# Redesigning a minibinder against CGI121

The target was the EKC/KEOPS complex subunit CGI121 from Komagataella.

Target sequence: MTTLVLPQFPETKILIAQYQNVKNARTIREELIKGNLQFNYAFINAETVASETHLNSAIYRTLINHKNKTMKAKTLHSELIFNLSPFKNIMDAFKKFGIADECSNIIVVRISGDGETEPEIGNLDSVVEGERTEEPIGLHCSTALVKKIFKLNGLRDDLDLSTLISGSIQLR

Starting binder: SISEAIEEAYEFAAEFLLRFMFFFDKESYKRFVRKAIRQTRRFLRRLRREARRNPSDSEEYRELIRQLEKFLRFLEALA

Backbone model:
């Protein structure tokens, strides 16, 4: 697990954790739909995240949009999932980038503001039936899937995938 | 070509973000944002010329131009 603080947002703490061999993705998704506060995290399909740069770019855009009051989604964690995607429709972003019933590899993000309790890894370990891992972000990415989603197949193959994805998100 | 223009735009926007995320000093980042605004305006002028010269790709050029115009408004709000 990693704790991130962006320099422009010194009072905002970001917990990033990864899980493999997840057995309860369906239960997690159902609890998110119910609005259960014990599941107040961004649960992300690891196949759709190409790199640490991709994830950090989406986190940064989320914090900027929150500060500027230009978020499209209702919550920071929903906005994060939206900002990982090239989609203009929030539901399409959740469908492709959010946790799905069959996900076995997930990335989990908690964004905590000023005065909030430190990110709680113990609670997250209690709600995710899987193995917490320290592998590089992007290890489980499906290159074919993200190239299709981001419409990159007609572009040069020698360009850095993470760069093209990050740029696509910024120009969305 | 439209593909080259898309690649350039994505690299430009990604490079801006990667550098901008790590600015802490307000004066330094505002100067950086103003430079990005000028670069985006220059890029838009070039793309509008390319669109006129490439009518078979006009829809793709129009979409990229709209994306960069939106990005320009985002940058202007940061300045």
């Amino acid at each position: 697990m990693t704790t991130l603080v962006l320099p422009q947002f010194p009072e905002t703490k970001i917990l990033i954790a990864q899980y493999q061999n997840v057995k309860n993705a369906r239960t997690i998704r159902e609890e998110l739909i119910k609005g259960n506060l014990q599941f107040n995290y961004a649960f992300i399909n690891a196949e759709t995240v190409a790199s640490e740069t991709h994830l950090n770019s989406a986190i940064y855009r989320t914090l900027i949009n929150h500060k500027n009051k230009t978020m499209k989604a209702k919550t920071l964690h929903s906005e994060l999932i939206f900002n990982l995607s090239p989609f203009k429709n929030i539901m399409d972003a959740f469908k492709k980038f959010g946790i799905a019933d069959e996900c076995s590899n997930i990335i989990v993000v908690r964004i905590s503001g000023d005065g909030e309790t430190e990110p709680e890894i113990g609670n997250l370990d209690s709600v995710v039936e899987g193995e917490r891992t320290e592998e590089p972000i992007g290890l489980h990415c499906s290159t074919a899937l993200v190239k299709k989603i981001f419409k990159l197949n007609g572009l040069r193959d020698d360009l850095d995938l993470s760069t093209l994805i990050s740029g696509s998100i910024q120009l969305r | 070509s439209i593909s080259e223009a898309i690649e350039e735009a994505y690299e430009f926007a990604a490079e801006f973000l990667l550098r901008f995320m790590f600015f802490f000093d307000k004066e330094s980042y505002k100067r950086f944002v103003r430079k990005a605004i000028r670069q985006t305006r220059r890029f838009l002028r070039r793309l509008r010329r390319e669109a006129r010269r490439n009518p078979s790709d006009s829809e793709e050029y129009r979409e990229l131009i709209r994306q960069l115009e939106k990005f320009l408004r985002f940058l202007e709000a940061l300045a």

All structures and effects described here were computed, not measured by experiment.

## Glutamate 7 to methionine, phenylalanine 71 to arginine

In the binder's first helix, Glu7 touched the target's Leu155, Arg156 and Leu159 and hydrogen-bonded to the Arg156 backbone. Binder Phe71, in the third helix, lay against target Leu171. Together, the replacements were predicted to be highly unfavorable for binding, so the starting design remained the parent. Met7 lost the hydrogen bond, and Arg71 put a charge beside a hydrophobic side chain, which may have been costly.

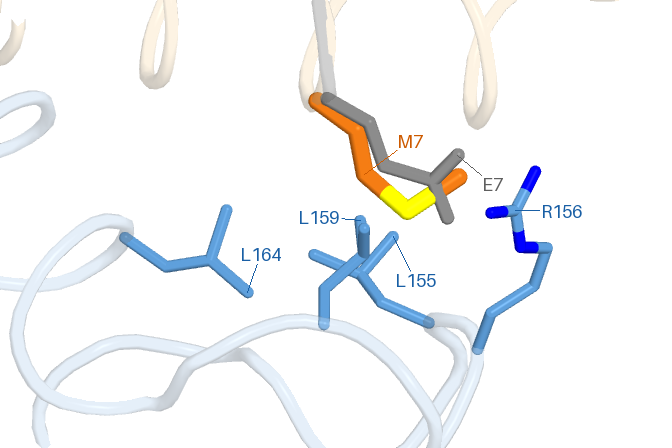
Glutamate 7 to methionine near target Leu155, Arg156, Leu159 and Leu164, with the old side chain gray, the new one orange and the target blue. The close-ups each come from a single predicted structure, whose polar contacts are dashed; some don't hold up in repeat predictions, and the text doesn't count them.

## Glutamate 7 to glycine

This design removed the same glutamate side chain from beside target Leu155, Arg156 and Leu159. It probably made little difference to predicted binding, and the parent was kept. Gly7 hardly reached the target, while binder Glu11 picked up Leu159. The hydrogen bond thus seemed dispensable, casting suspicion on Arg71 in the previous design.

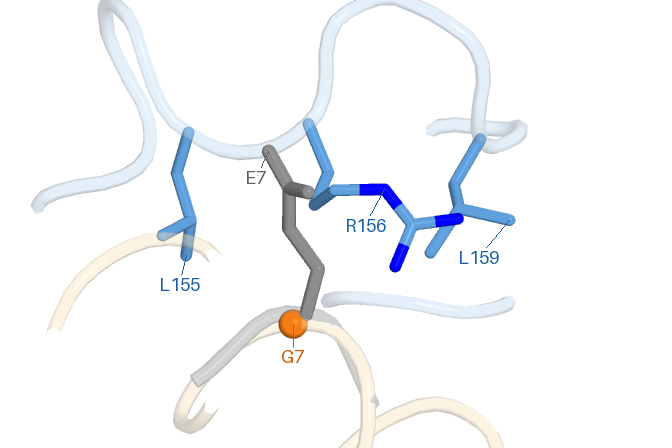
Glutamate 7 to glycine near target Leu155, Arg156 and Leu159.

## Phenylalanine 23 to methionine

Binder Phe23, in the loop after the first helix, hydrogen-bonded through its backbone to target Gln8. Predicted target engagement improved, and this design became the parent. Met23 only grazed target Pro7 and Gln8, while binder Phe22 shifted from Pro7 to Leu6. A flexible side chain may have let the loop settle, though the contacts offered no clear explanation.

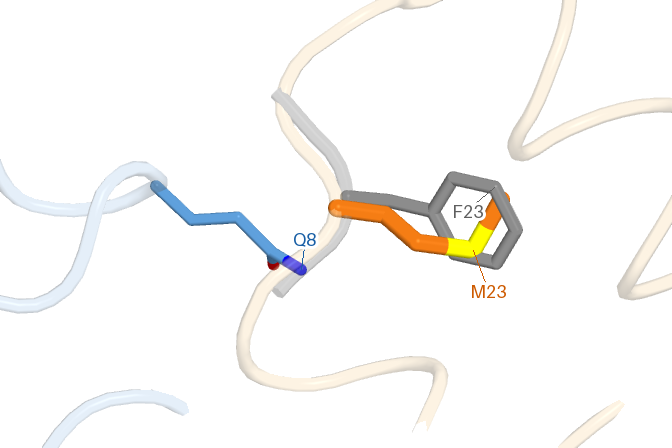
Phenylalanine 23 to methionine near target Gln8.

## Phenylalanine 22 to leucine

Binder Phe22 ended the first helix against target Leu6. The new design was predicted to bind about as strongly as the parent and was not adopted. Leu22 merely brushed target Pro7, suggesting that the ring contributed little.

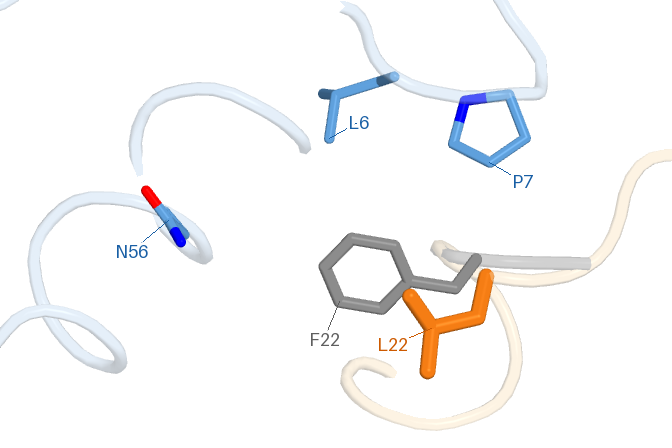
Phenylalanine 22 to leucine near target Leu6, Pro7 and Asn56.

## Phenylalanine 24 to histidine

The binder's loop residue Phe24 rested on target Pro7. Its replacement was neutral for predicted binding and was not kept. His24 preserved the contact, perhaps because either flat ring could lie against proline.

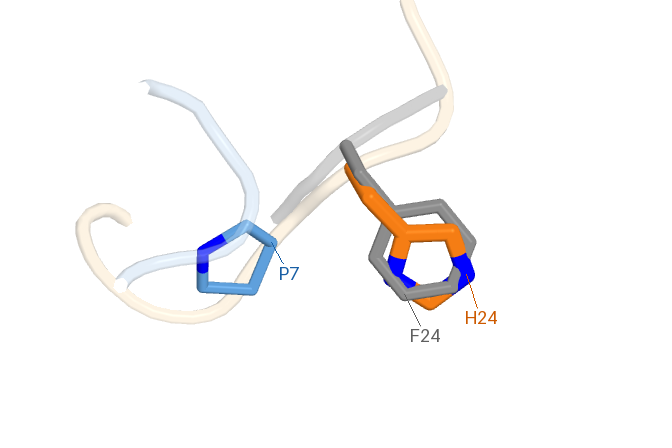
Phenylalanine 24 to histidine near target Pro7.

## Glutamate 7 to leucine, phenylalanine 20 to tyrosine

Binder Glu7 bonded to the target's Arg156 backbone. Phe20, late in the first helix, touched target Tyr60 and made a backbone hydrogen bond to Gln8. The pair probably impaired predicted binding and was discarded. Leu7 traded Arg156 for Leu164, and Tyr20 added a bond to Gln8, but binder Ile6, Glu11 and Lys70 lost packing. Those losses may have outweighed the gains.

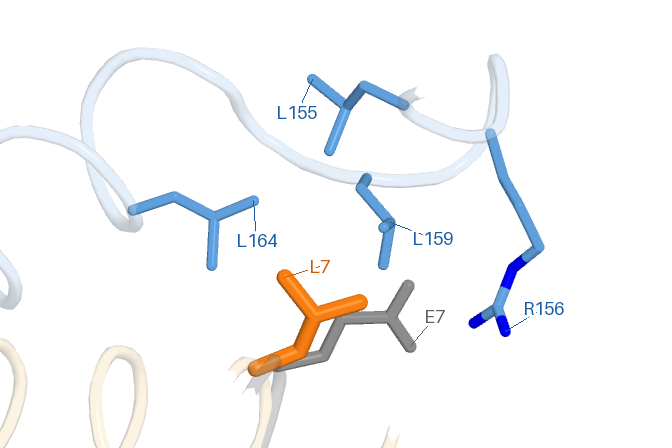
Glutamate 7 to leucine near target Leu155, Arg156, Leu159 and Leu164.

## Glutamine 67 to leucine

Binder Gln67, in the third helix, touched target Leu171. Predicted engagement fell sharply, so the parent stood. Leu67 still touched Leu171, and only binder Glu7's packing against Arg156 disappeared. This hardly explained the drop, though a polar residue may have been better suited so near the target's charged chain end.

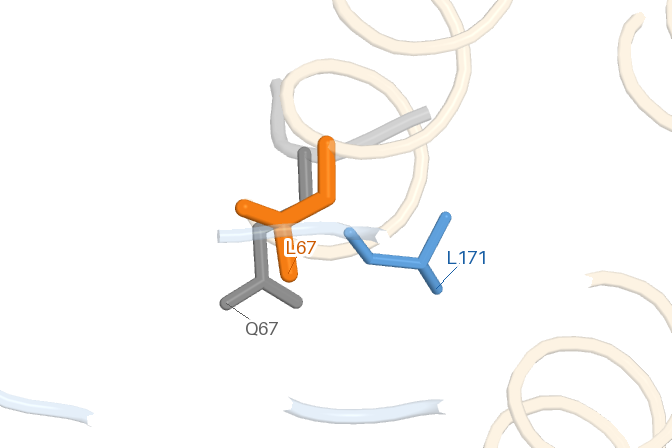
Glutamine 67 to leucine near target Leu171.

## Tyrosine 10 to phenylalanine, alanine 14 to lysine, phenylalanine 22 to alanine

In the binder's first helix, Tyr10 touched target Leu152, Leu155, Leu164, Gly167, Ser168 and Leu171. Ala14 faced Thr163 and Ser166, and Phe22 met Leu6. This design was predicted to bind far more weakly and was dropped. It could not be placed reliably on the target. Lysine may have overfilled alanine's space, but no replacement could be singled out.

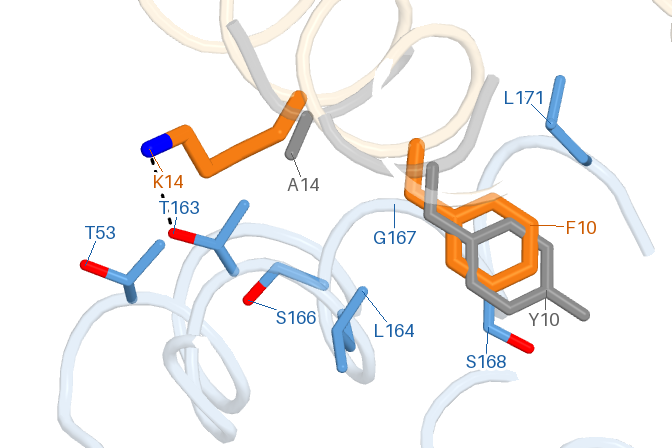
Tyrosine 10 to phenylalanine and alanine 14 to lysine near target Thr163, Leu164, Ser166, Gly167 and Leu171.

## Glutamate 7 to arginine, lysine 70 to phenylalanine

Binder Glu7 bonded to the target's Arg156 backbone, and Lys70, in the third helix, to the Arg172 backbone. The replacements were unfavorable for predicted binding and were set aside. Arg7 touched only Leu159, while Phe70 lay against Leu171 and Arg172 without a hydrogen bond. Losing lysine's bond, or bringing positive charge near Arg156, could have been responsible.

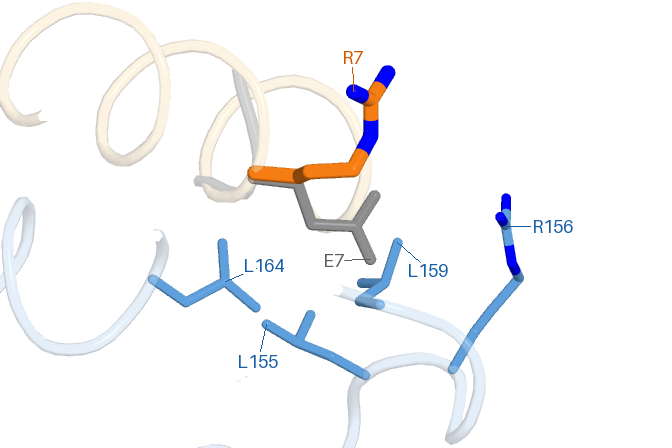
Glutamate 7 to arginine near target Leu155, Arg156, Leu159 and Leu164.

## Tyrosine 10 to phenylalanine, phenylalanine 20 to tyrosine

Binder Tyr10 sat among the target's leucines around Gly167, and Phe20 against Tyr60. Exchanging the ring types probably impaired predicted binding severely, and the parent was retained. Phe10 kept tyrosine's contacts and Tyr20 again added a bond to Gln8, while binder Glu11 lost Thr163. Such small changes left the result unexplained, although both designs containing Tyr20 had fared poorly.

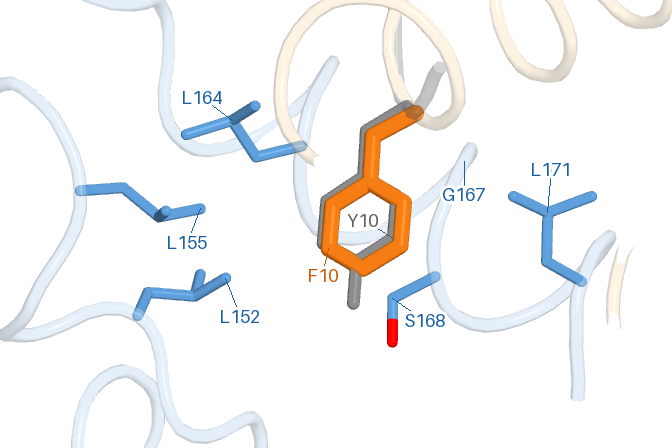
Tyrosine 10 to phenylalanine near target Leu152, Leu155, Leu164, Gly167, Ser168 and Leu171.

## Alanine 9 to arginine

Binder Ala9, in the first helix, only just reached target Leu171. Predicted engagement was greatly reduced, and the replacement was rejected. No dependable complex emerged. A long, charged side chain may have crowded the interface or disturbed the binder's own helices.

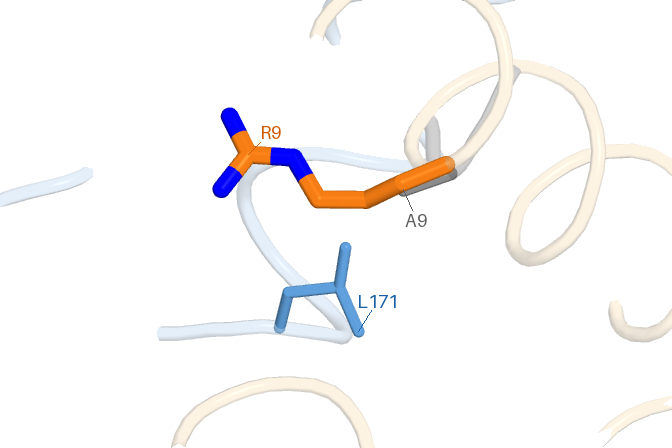
Alanine 9 to arginine near target Leu171.

## Lysine 70 to arginine, leucine 78 to asparagine

In the binder's third helix, Lys70 bonded to the target's Arg172 backbone and Leu78 touched Ile64. This design was expected to bind about as strongly as the parent, which was kept. Arg70 preserved the bond but approached the like-charged target Lys88, and Asn78 largely left Ile64. New contacts from binder Ala13 and Phe71 to Gln170 may have compensated.

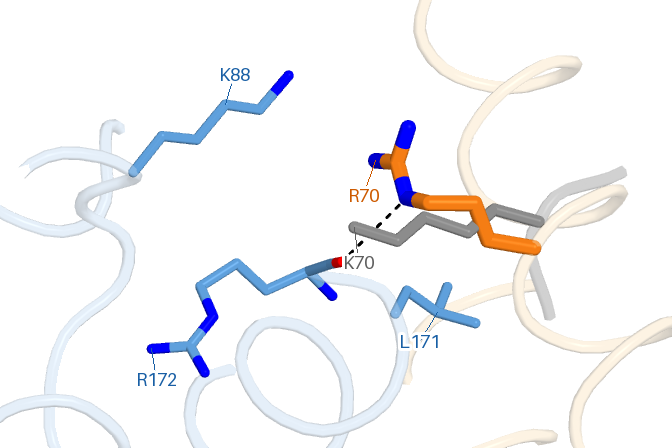
Lysine 70 to arginine near target Lys88, Leu171 and Arg172.

## Glutamate 11 to valine, tyrosine 29 to methionine

Binder Glu11, in the first helix, touched target Thr163, and Tyr29, in the second, touched Gln8. The pair was favorable for predicted binding and became part of the parent. Both new residues kept the same partners. Valine may have suited threonine's methyl group better than a charge did, but its effect could not be separated from methionine's.

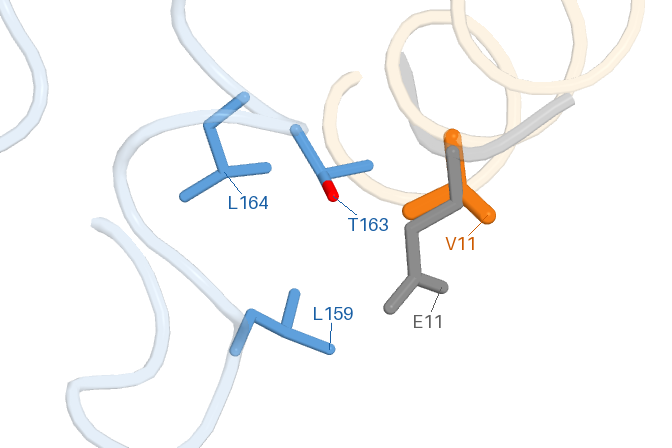
Glutamate 11 to valine near target Leu159, Thr163 and Leu164.

## Tyrosine 10 to leucine, leucine 17 to histidine, phenylalanine 20 to histidine

Along the binder's first helix, Tyr10 spanned target Leu155 to Leu171, Leu17 touched Ser57, Tyr60 and Gln170, and Phe20 met Tyr60. The replacements probably left predicted binding about unchanged and were not adopted. Leu10 lost Leu155 and Leu171. However, His17 hydrogen-bonded to Gln170 and the Ser57 backbone, and His20 to Tyr60, possibly offsetting the lost packing.

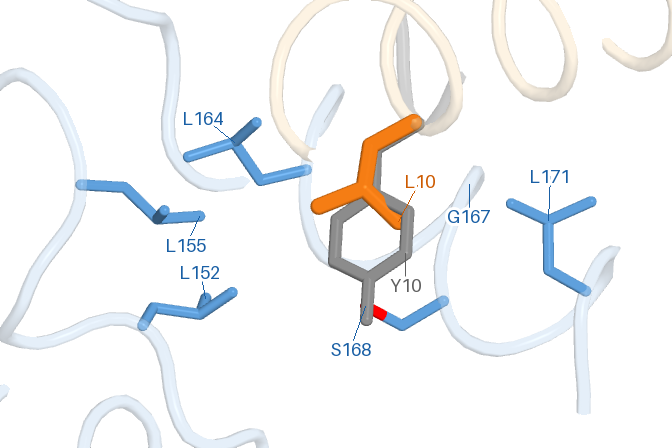
Tyrosine 10 to leucine near target Leu152, Leu155, Leu164, Gly167, Ser168 and Leu171.

## Tyrosine 10 to leucine, alanine 13 to leucine, glutamate 63 to aspartate

Binder Tyr10 and nearby Ala13 both touched target Leu171, while Glu63, in the third helix, formed a salt bridge with target Lys88. Predicted engagement declined, so the parent stayed. Leu10 lost Leu155, and Leu13 gained Gln170 as binder Phe71 lost Leu171, hinting at crowding. Asp63, apparently too short, gave up the salt bridge.

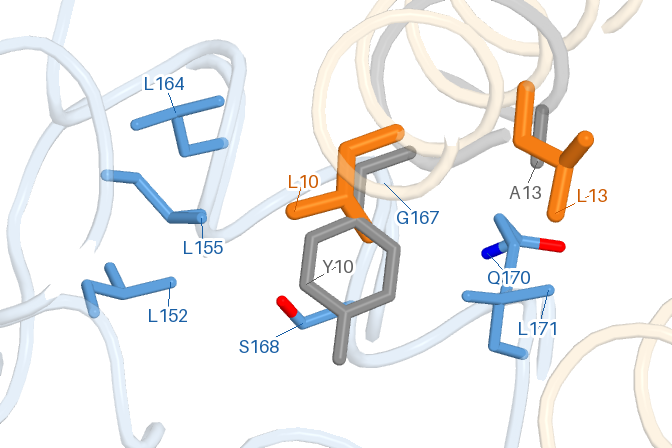
Tyrosine 10 and alanine 13 to leucine near target Leu155, Leu164, Gly167, Gln170 and Leu171.

## Leucine 68 to glutamine, phenylalanine 74 to leucine

In the binder's third helix, Leu68 touched target Leu171, and Phe74 covered Arg61 and Ile64. The design was predicted to bind more weakly and was discarded. Both new residues scarcely reached those partners, and binder Leu78 also lost Ile64. Reduced hydrophobic packing was the likely cause.

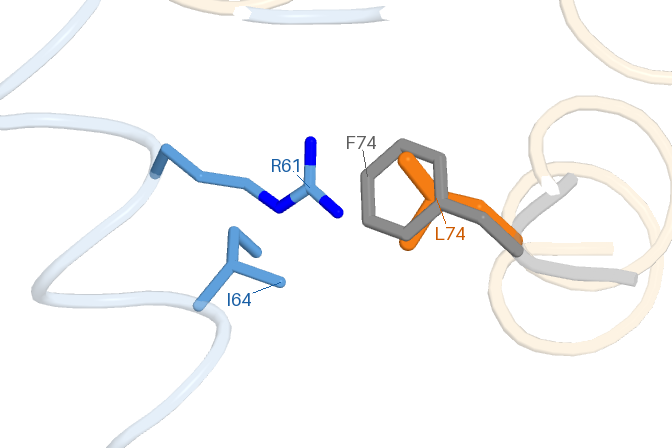
Phenylalanine 74 to leucine near target Arg61 and Ile64.

## Tyrosine 10 to histidine

Binder Tyr10 contacted target Leu155, Leu164, Gly167, Ser168 and Leu171. Histidine was unfavorable for predicted binding and was not kept. It gained a hydrogen bond to Ser168 but lost Leu155, and binder Ile6 and Leu68 also lost contacts. A smaller, polar ring presumably suited this leucine-rich patch less well.

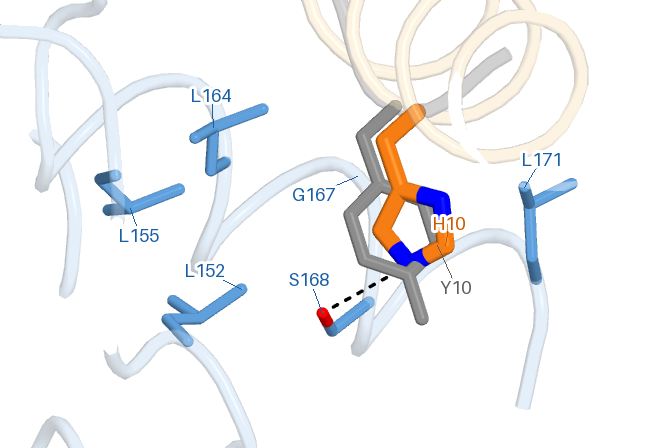
Tyrosine 10 to histidine near target Leu152, Leu155, Leu164, Gly167, Ser168 and Leu171.

## Alanine 14 to glycine, leucine 18 to glutamine, glutamine 67 to arginine

Binder Ala14 faced target Thr163 and Ser166, Leu18, one turn along, touched Thr53, and Gln67 touched Leu171. Together, the replacements probably improved predicted binding, and they were carried forward. Gln18 hydrogen-bonded to Thr163, Ser166 and the Ser162 backbone, perhaps using room left by Gly14, which made little contact. Arg67 added a bond to the Leu171 backbone. These polar pairings plausibly helped, though none was tested alone.

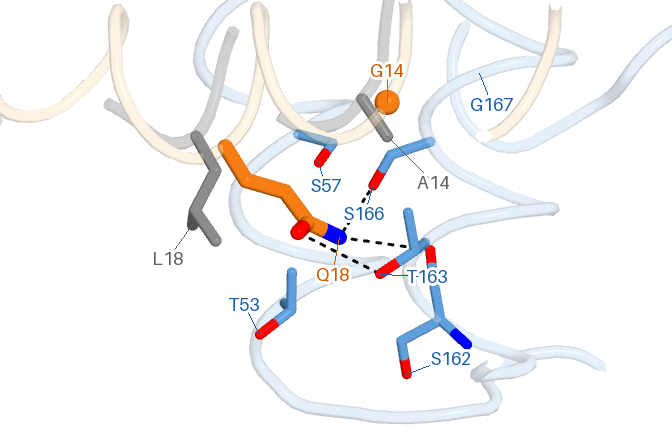
Leucine 18 to glutamine and alanine 14 to glycine near target Thr53, Ser57, Ser162, Thr163, Ser166 and Gly167.

## What the predictions favored

This last design was the best overall, with a confidently modelled interface and much better predicted binding than the start. It carried Val11, Gly14, Gln18, Met23, Met29 and Arg67.

Final binder: SISEAIEEAYVFAGEFLQRFMFMFDKESMKRFVRKAIRQTRRFLRRLRREARRNPSDSEEYRELIRRLEKFLRFLEALA

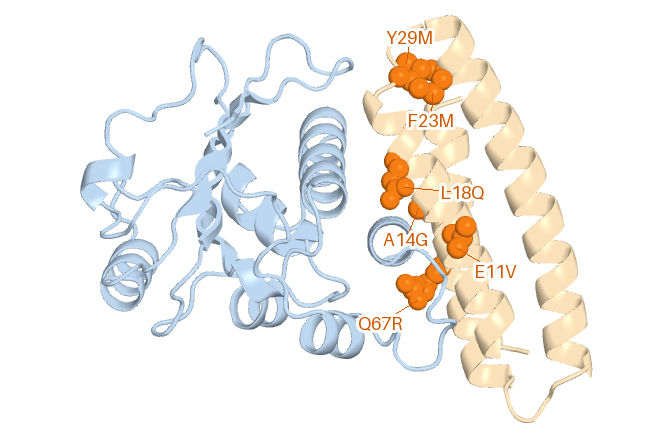
The final complex, with the target pale blue, the binder pale orange and the replaced side chains as orange spheres.

The predictions favored hydrophobic cover for the target's leucines and Ile64, supplied by binder Tyr10, Leu68, Phe71 and Phe74, with Leu17, Phe20 and Met21 against target Tyr60. Polar partners completed the interface: binder Gln18 for target Ser162, Thr163 and Ser166, Glu63 for Lys88, and Arg67 and Lys70 for the backbone at the target's chain end.

Small residues appeared preferable at binder positions 9, 13 and 14, and methionine at 23, while positions 7, 22 and 24 each tolerated a change. The clearest replacements to avoid were arginine at 9, histidine at 10 and leucine at 67. Phenylalanine at 10, tyrosine at 20 and arginine at 71 were also suspect, though seen only in combinations.